The target, a bacterial DUF433 domain-containing protein: MTTTYQNGTTTQNGAAEQPGELVRELYGGEIYEYYPLGKYIVRAPGVCGGRPTFKYTRLEPSVILAQLSFGRTVAEVVAAYQPSRVTVEGVYEAVKLANQAFMALHRTALPQPEEPELALP

The starting design, a 65-residue minibinder: RKKFRKAFLKFFEEYGKKVKRSGNPKLVEEFEEFAEFFEDYIDRSDDPDDVWENFAPWLKLLLKQ

This is the structural model for those sequences.
């Protein structure tokens, strides 16, 4: 019983990244709604203001990425967040998504420096 | 105002003193970033459980040092 629900997708003028298709599933006897960002990371309406979270959690990858940026290893961070559903694979997906966002933010080319030209009096 | 926020701010003050006295510049830098990130997060969050779930493990790592 897999039904793809396409309703609610909005295409706007402009090239902004779209949130994709809203998924609804039954989890623990309740409806869990989310927009997937990947296999492990989602944006769930009503959870953490709609910011990215690990699926089925209220844990934000941004907090984990900050810890990695100070030299914490993936293994020690994942262990510190147990028994929550933060996994090594989920953290690697967070890194992948952060890199994609970083590249997208810097897509605009720099102005080319003018080549110096000899001034001929 | 929630007791939760006040307890964290008091903890930050006390831990910050220990970090600075340690003379460990990497630990000082991480603590300063943690404090900035935490303050921004609290301003955006209405749920104290979200704060604990996201930051308690990071605090635990910081306290091991």
């Amino acid at each position: 019983m897999t039904t793809t629900y396409q309703n609610g997708t909005t295409t706007q003028n402009g090239a902004a990244e779209q949130p994709g298709e809203l998924v609804r599933e039954l989890y623990g006897g309740e409806i869990y709604e989310y927009y997937p960002l990947g296999k492990y990371i989602v944006r769930a309406p009503g959870v953490c203001g709609g910011r990215p979270t690990f699926k089925y959690t209220r844990l934000e990858p941004s907090v984990i990425l900050a810890q990695l940026s100070f030299g914490r290893t993936v293994a020690e961070v994942v262990a510190a967040y147990q028994p929550s559903r933060v996994t090594v694979e989920g953290v690697y997906e967070a890194v992948k998504l952060a890199n994609q966002a970083f590249m997208a933010l810097h897509r605009t080319a720099l102005p080319q420096p003018e080549e110096p030209e000899l001034a001929l009096p | 105002r929630k007791k939760f926020r006040k307890a964290f701010l008091k903890f930050f003050e006390e831990y910050g003193k220990k970090v600075k006295r340690s003379g460990n510049p990497k630990l000082v830098e991480e603590f300063e970033e943690f404090a900035e990130f935490f303050e921004d997060y609290i301003d955006r969050s209405d749920d104290p459980d979200d704060v604990w779930e996201n930051f308690a493990p990071w605090l635990k790592l910081l306290l091991k040092q």

The target site combined helical residues, including V63, F70 and Y81, with charged loop residues R51, R58, E60 and R72. The binder faced it with its second and third helices. Structures and binding changes alike were computed, and none was checked by experiment. Every edit below was made in the binder.

For Y15Q with R44S, the first step, predicted binding was higher. Position 15, in helix 1, made no lasting target contact either way. In helix 2, R44 had pressed against the target's R51, whereas serine hydrogen-bonded to that residue's backbone. Relief of charge repulsion may have helped, as may a new salt bridge from binder D47 to target R58. This became the working design.

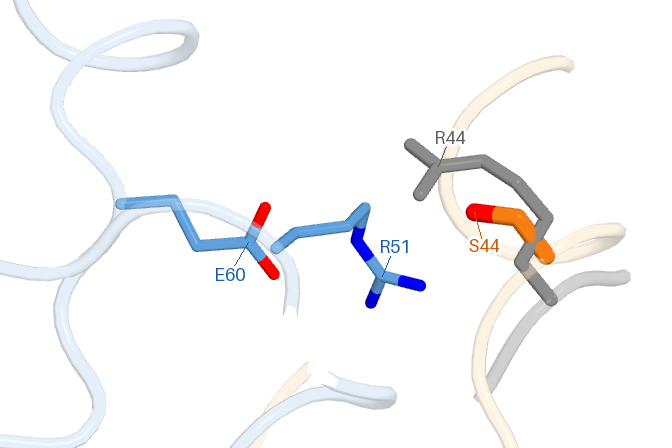
R44S near target R51 and E60, with the old side chain gray, the new one orange and target residues blue. Throughout, dashed lines are the polar contacts of just the one model drawn; only those that persist from model to model count as bonds in the text.

With E30R, E33S and S44N, the modelled grip loosened sharply. In helix 2, E30 had rested against target F70 and formed a salt bridge with target R72; arginine did neither. S33 still met F70, and N44 kept the backbone bond. The charge reversal was a plausible cause, though not isolated. The working design stayed.

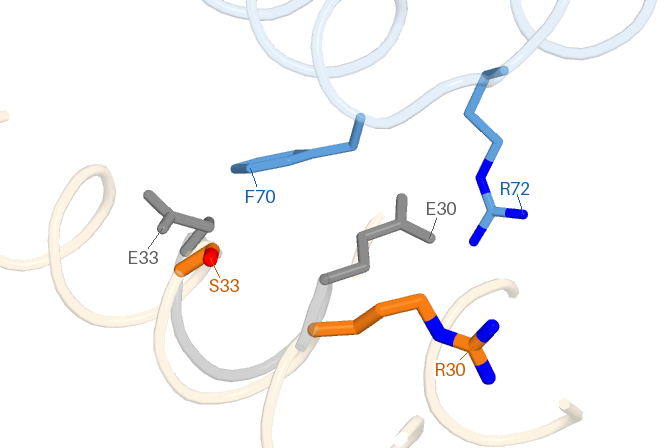
E30R and E33S beside target F70 and R72.

E30A with D47H was predicted to be roughly binding-neutral. Alanine gave up the contacts with target F70 and R72, and histidine, in the loop before helix 3, only grazed target R58. Losing salt bridges was apparently tolerable here, perhaps offset by binder D50 and N54 settling against target C48 and E60. Neither edit was kept.

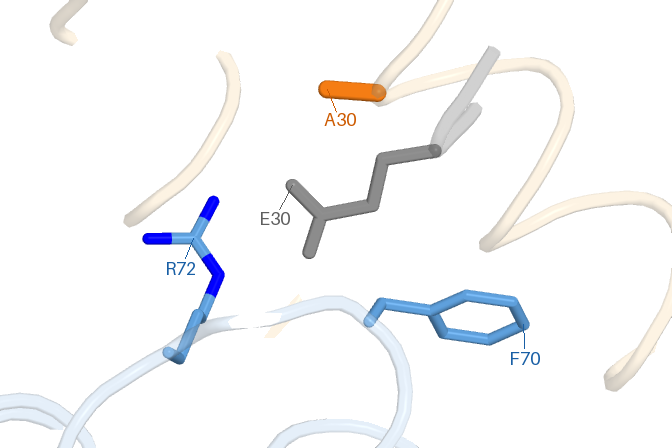
E30A beside target F70 and R72.

The model indicated that W58D with L62D weakened the interface greatly. W58, in helix 3, had covered target V63, A66 and Q67, while L62 had only brushed target R72. The variant could not be placed reliably, so its contacts were unknown. A small charged side chain probably suited that largely nonpolar patch poorly. Both edits were dropped.

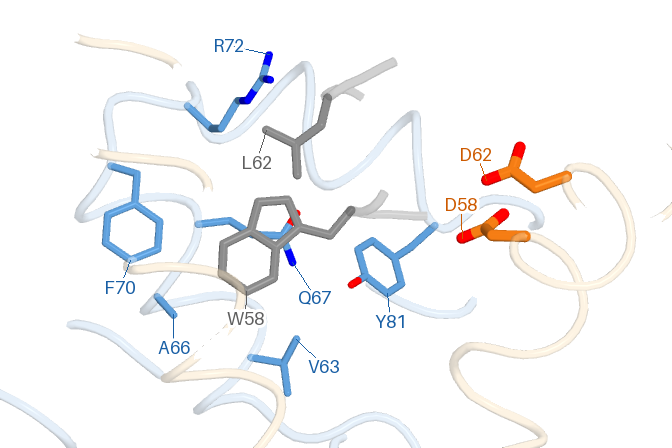
W58D and L62D laid onto the earlier design's pose, near target V63, A66, Q67 and R72.

The E30R, N54E and L62V variant, modelled with the target, seemed a weaker binder. In helix 3, N54 had hydrogen-bonded to the backbone of target R58 and E60. Glutamate lost the R58 bond and brought negative charge near E60, while R30 brought positive charge near target R72. Either repulsion could have hurt; position 62 remained marginal. The variant was set aside.

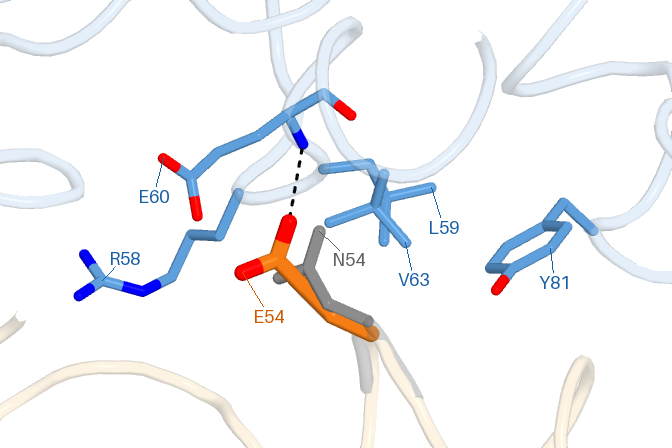
N54E among target R58, L59, E60, V63 and Y81.

For F38A, D47R and E53N, predicted binding was much higher. Position 38, in helix 2, had no steady target contact, and position 53, in helix 3, only skimmed target L59 and Y81 before and after. R47 lay against target R58, replacing a salt bridge with like charges. Arginines can stack, but the contacts did not explain the gain. All three edits entered the working design.

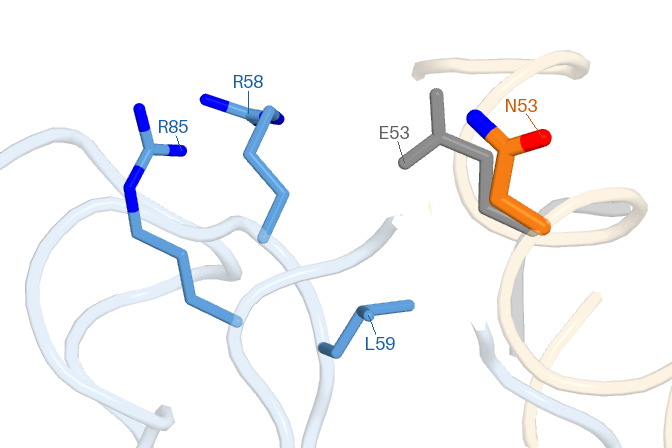
E53N near target R58, L59 and R85.

The computed grip loosened with E30M and F55L. Methionine lost the contact with target F70 and could not form the salt bridge to R72. In helix 3, F55 had leaned on target V63, which the smaller leucine scarcely reached. Since alanine had been tolerated at 30, thinner packing at 55 was a reasonable suspect. Neither edit was retained.

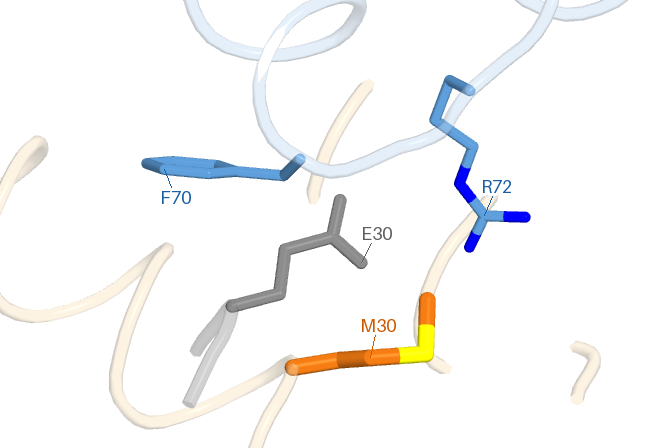
E30M beside target F70 and R72.

E30D with L61I was a large predicted loss for binding. Aspartate kept the charge but, being shorter, made no steady target contact. L61, in helix 3, had touched target R72, V77 and A80, with a backbone hydrogen bond to R72. Isoleucine lost V77 and that bond, suggesting that branching near the backbone fitted poorly. The working design was unchanged.

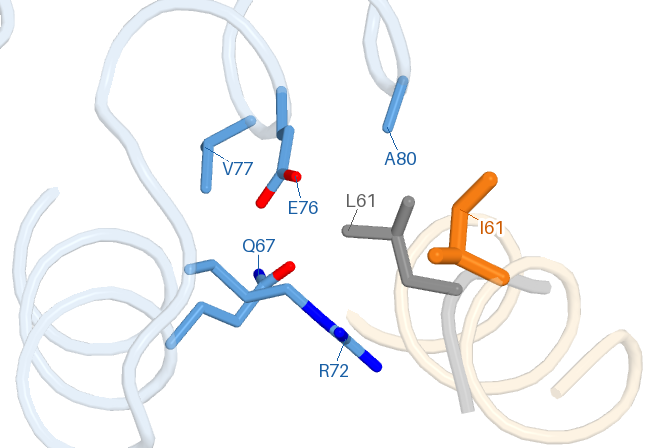
L61I among target R72, E76, V77 and A80.

According to the model, V28I, R47K and W52V weakened the interface. Positions 28 and 52, in helices 2 and 3, stayed clear of the target, and lysine met target R58 much as arginine had. The contacts left this result unexplained, although removing a tryptophan might have disturbed the binder's own packing. The edits were discarded.

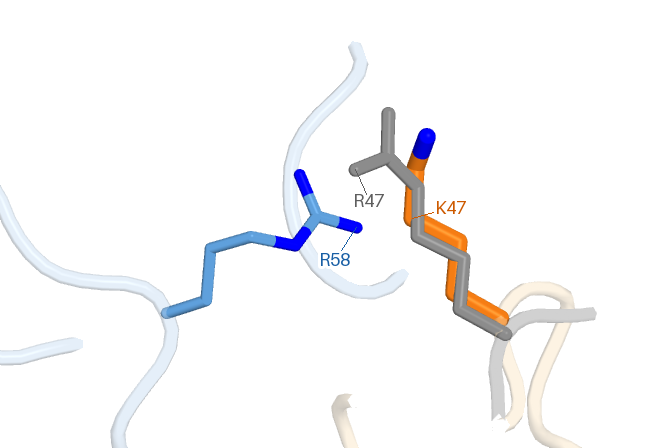
R47K beside target R58.

The variant carrying Y41F and R47P seemed a far weaker binder in the model. Y41, in helix 2, had hydrogen-bonded to target E60; phenylalanine, lacking the hydroxyl, only rested against E60 and V63. Proline largely withdrew from target R58 and may have reshaped the loop, since binder D46 now paired with target R51 but also approached E60. Neither edit went forward.

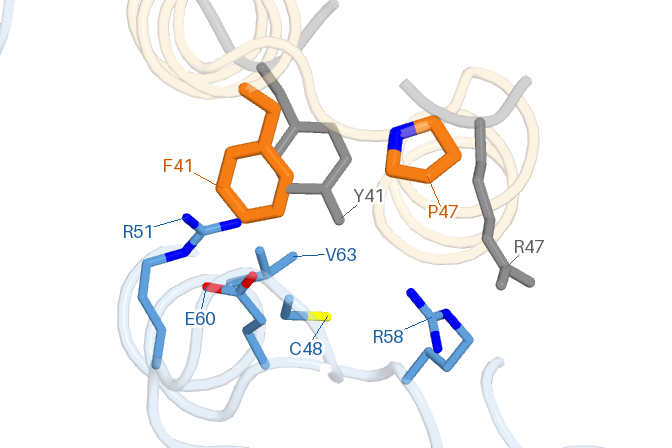
Y41F and R47P near target R51, R58, E60 and V63.

For L27M, E33Q and Y41R, predicted binding was about steady. Position 27, in helix 2, lost a faint contact with target R72, and glutamine at 33 still lay against target F70. R41 formed a salt bridge with target E60 but also approached target R51, so attraction and repulsion may have cancelled. The working design stood.

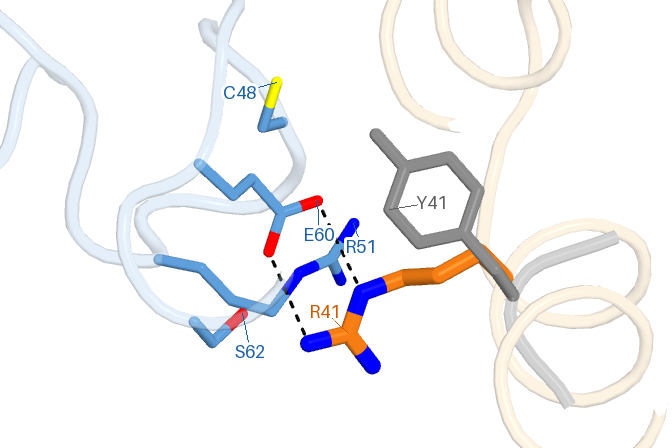
Y41R near target R51, E60 and S62.

With F37M, Y41R and L61K, the modelled grip loosened. F37, in helix 2, had spanned target S62, V63 and A66; methionine kept only A66. Lysine at 61 left target V77 and A80 and merely grazed R72 and E76. R41 again paired with target E60 and had been tolerated before, so lost nonpolar packing was the likelier cause. The edits were not adopted.

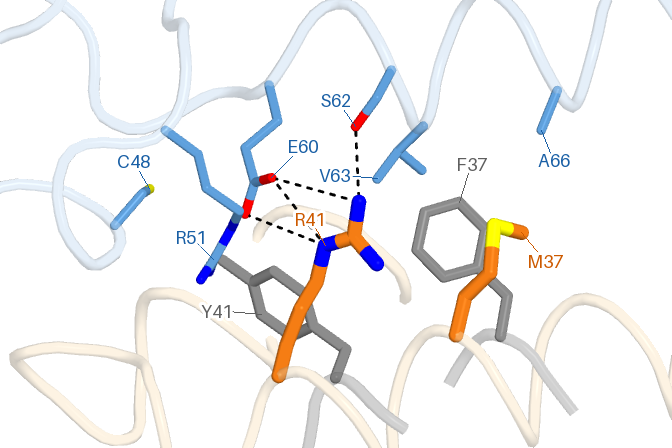
Y41R and F37M near target R51, E60, S62, V63 and A66.

F37Y with N54V came out as a large predicted loss. Tyrosine at 37 lost contact with target V63. Valine at 54 gained it, but had no polar side chain to bond to the backbone of target R58 and E60. Binder Y41 also lost its hydrogen bond to E60. Extra nonpolar contact at 54 seemingly could not replace these bonds, and the pair was dropped.

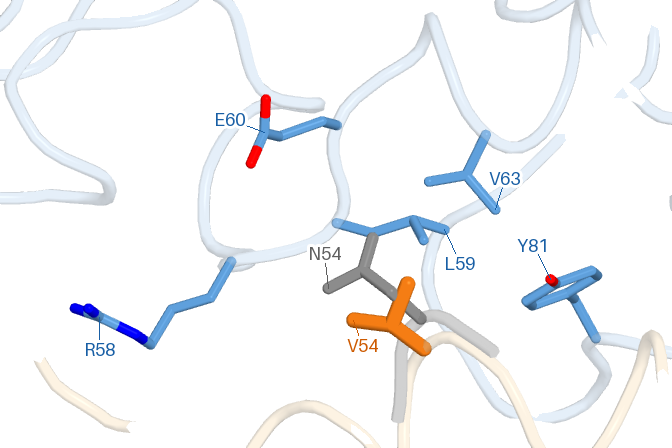
N54V among target R58, L59, E60, V63 and Y81.

In the model, E33V with R47D weakened the interface greatly. Valine still touched target F70, and aspartate restored the salt bridge with target R58. However, binder W58 slipped off target V63 and A66 as binder F34 moved onto A66, Q67 and F70. That rearrangement, or valine's low helix propensity, may have outweighed the charge pairing. The working design remained.

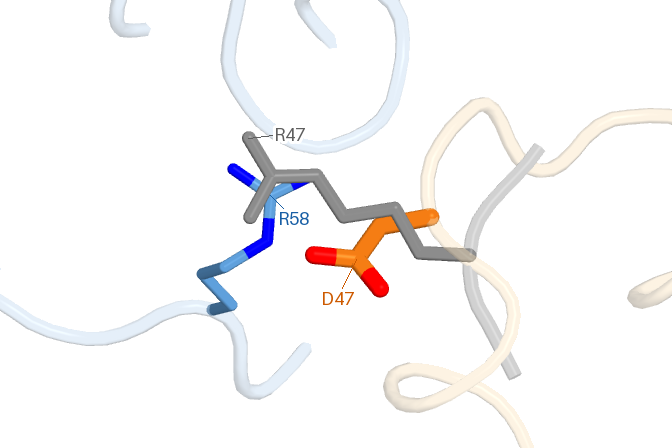
R47D beside target R58.

The E30I, E33S and N53W variant appeared a far weaker binder when modelled. It replaced both glutamates against target F70, one also paired with R72, and added bulk where N53 had skimmed target L59 and Y81. No dependable pose emerged, so the cause could not be traced. None of the edits was kept.

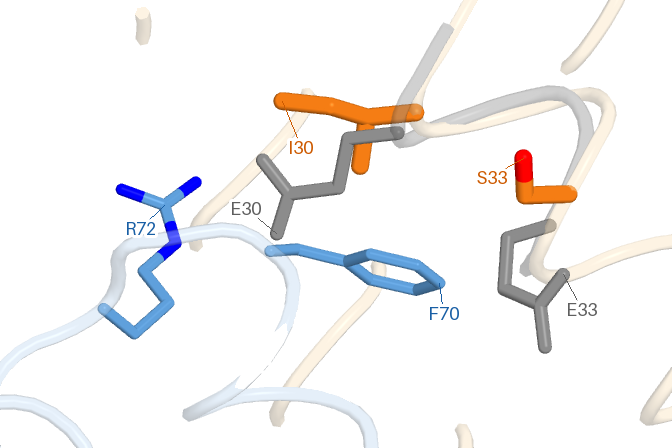
E30I and E33S, with target F70 and R72.

For E29Q with N54Q, predicted binding was lower. E29, in helix 2, had rested against target F70, which glutamine hardly reached. Q54 preserved the bonds to the target backbone and added contact with E60 and V63. The longer side chain may have crowded the site, or the edit at 29 may have been responsible. Both were set aside.

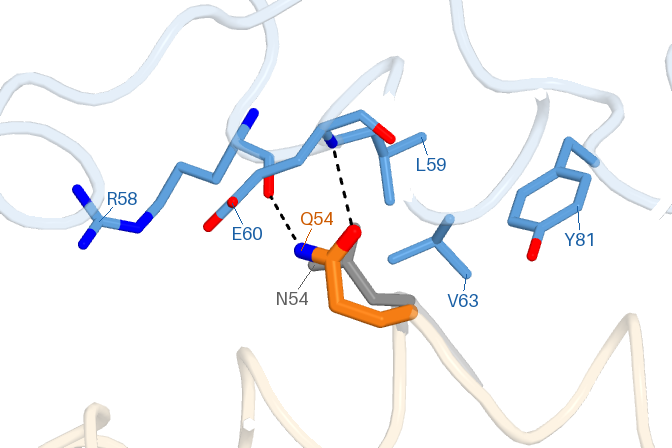
N54Q among target R58, L59, E60, V63 and Y81.

The best design overall came from the sixth step and carried Y15Q, F38A, R44S, D47R and E53N. It had a confidently modelled interface and was predicted to bind far better than the start.

Its sequence: RKKFRKAFLKFFEEQGKKVKRSGNPKLVEEFEEFAEFAEDYIDSSDRPDDVWNNFAPWLKLLLKQ

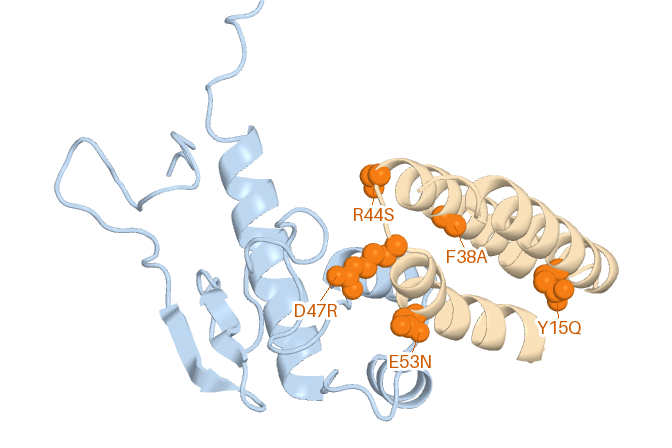
The final complex, with the target pale blue, the binder pale orange and side chains differing from the start as orange spheres.

Because edits always came in groups, the lessons for single positions were inferences. The predictions favored binder aromatics F37, F55 and W58 around target V63, with L61 reaching target V77 and A80. Beside target E60, they favored asparagine at 54 to bond with the backbone and a hydrogen-bond donor at 41, tyrosine or arginine. Glutamates at 29, 30 and 33 suited the target's F70 and R72 edge, although A30 and Q33 were tolerated. Binder D50 paired with target R58, yet the best design had arginine at neighboring 47 and serine at 44, so counting salt bridges was a poor guide. The predictions argued against positive charge at 30, charge at 58 or 61, thinning the aromatic cluster, and replacing N54.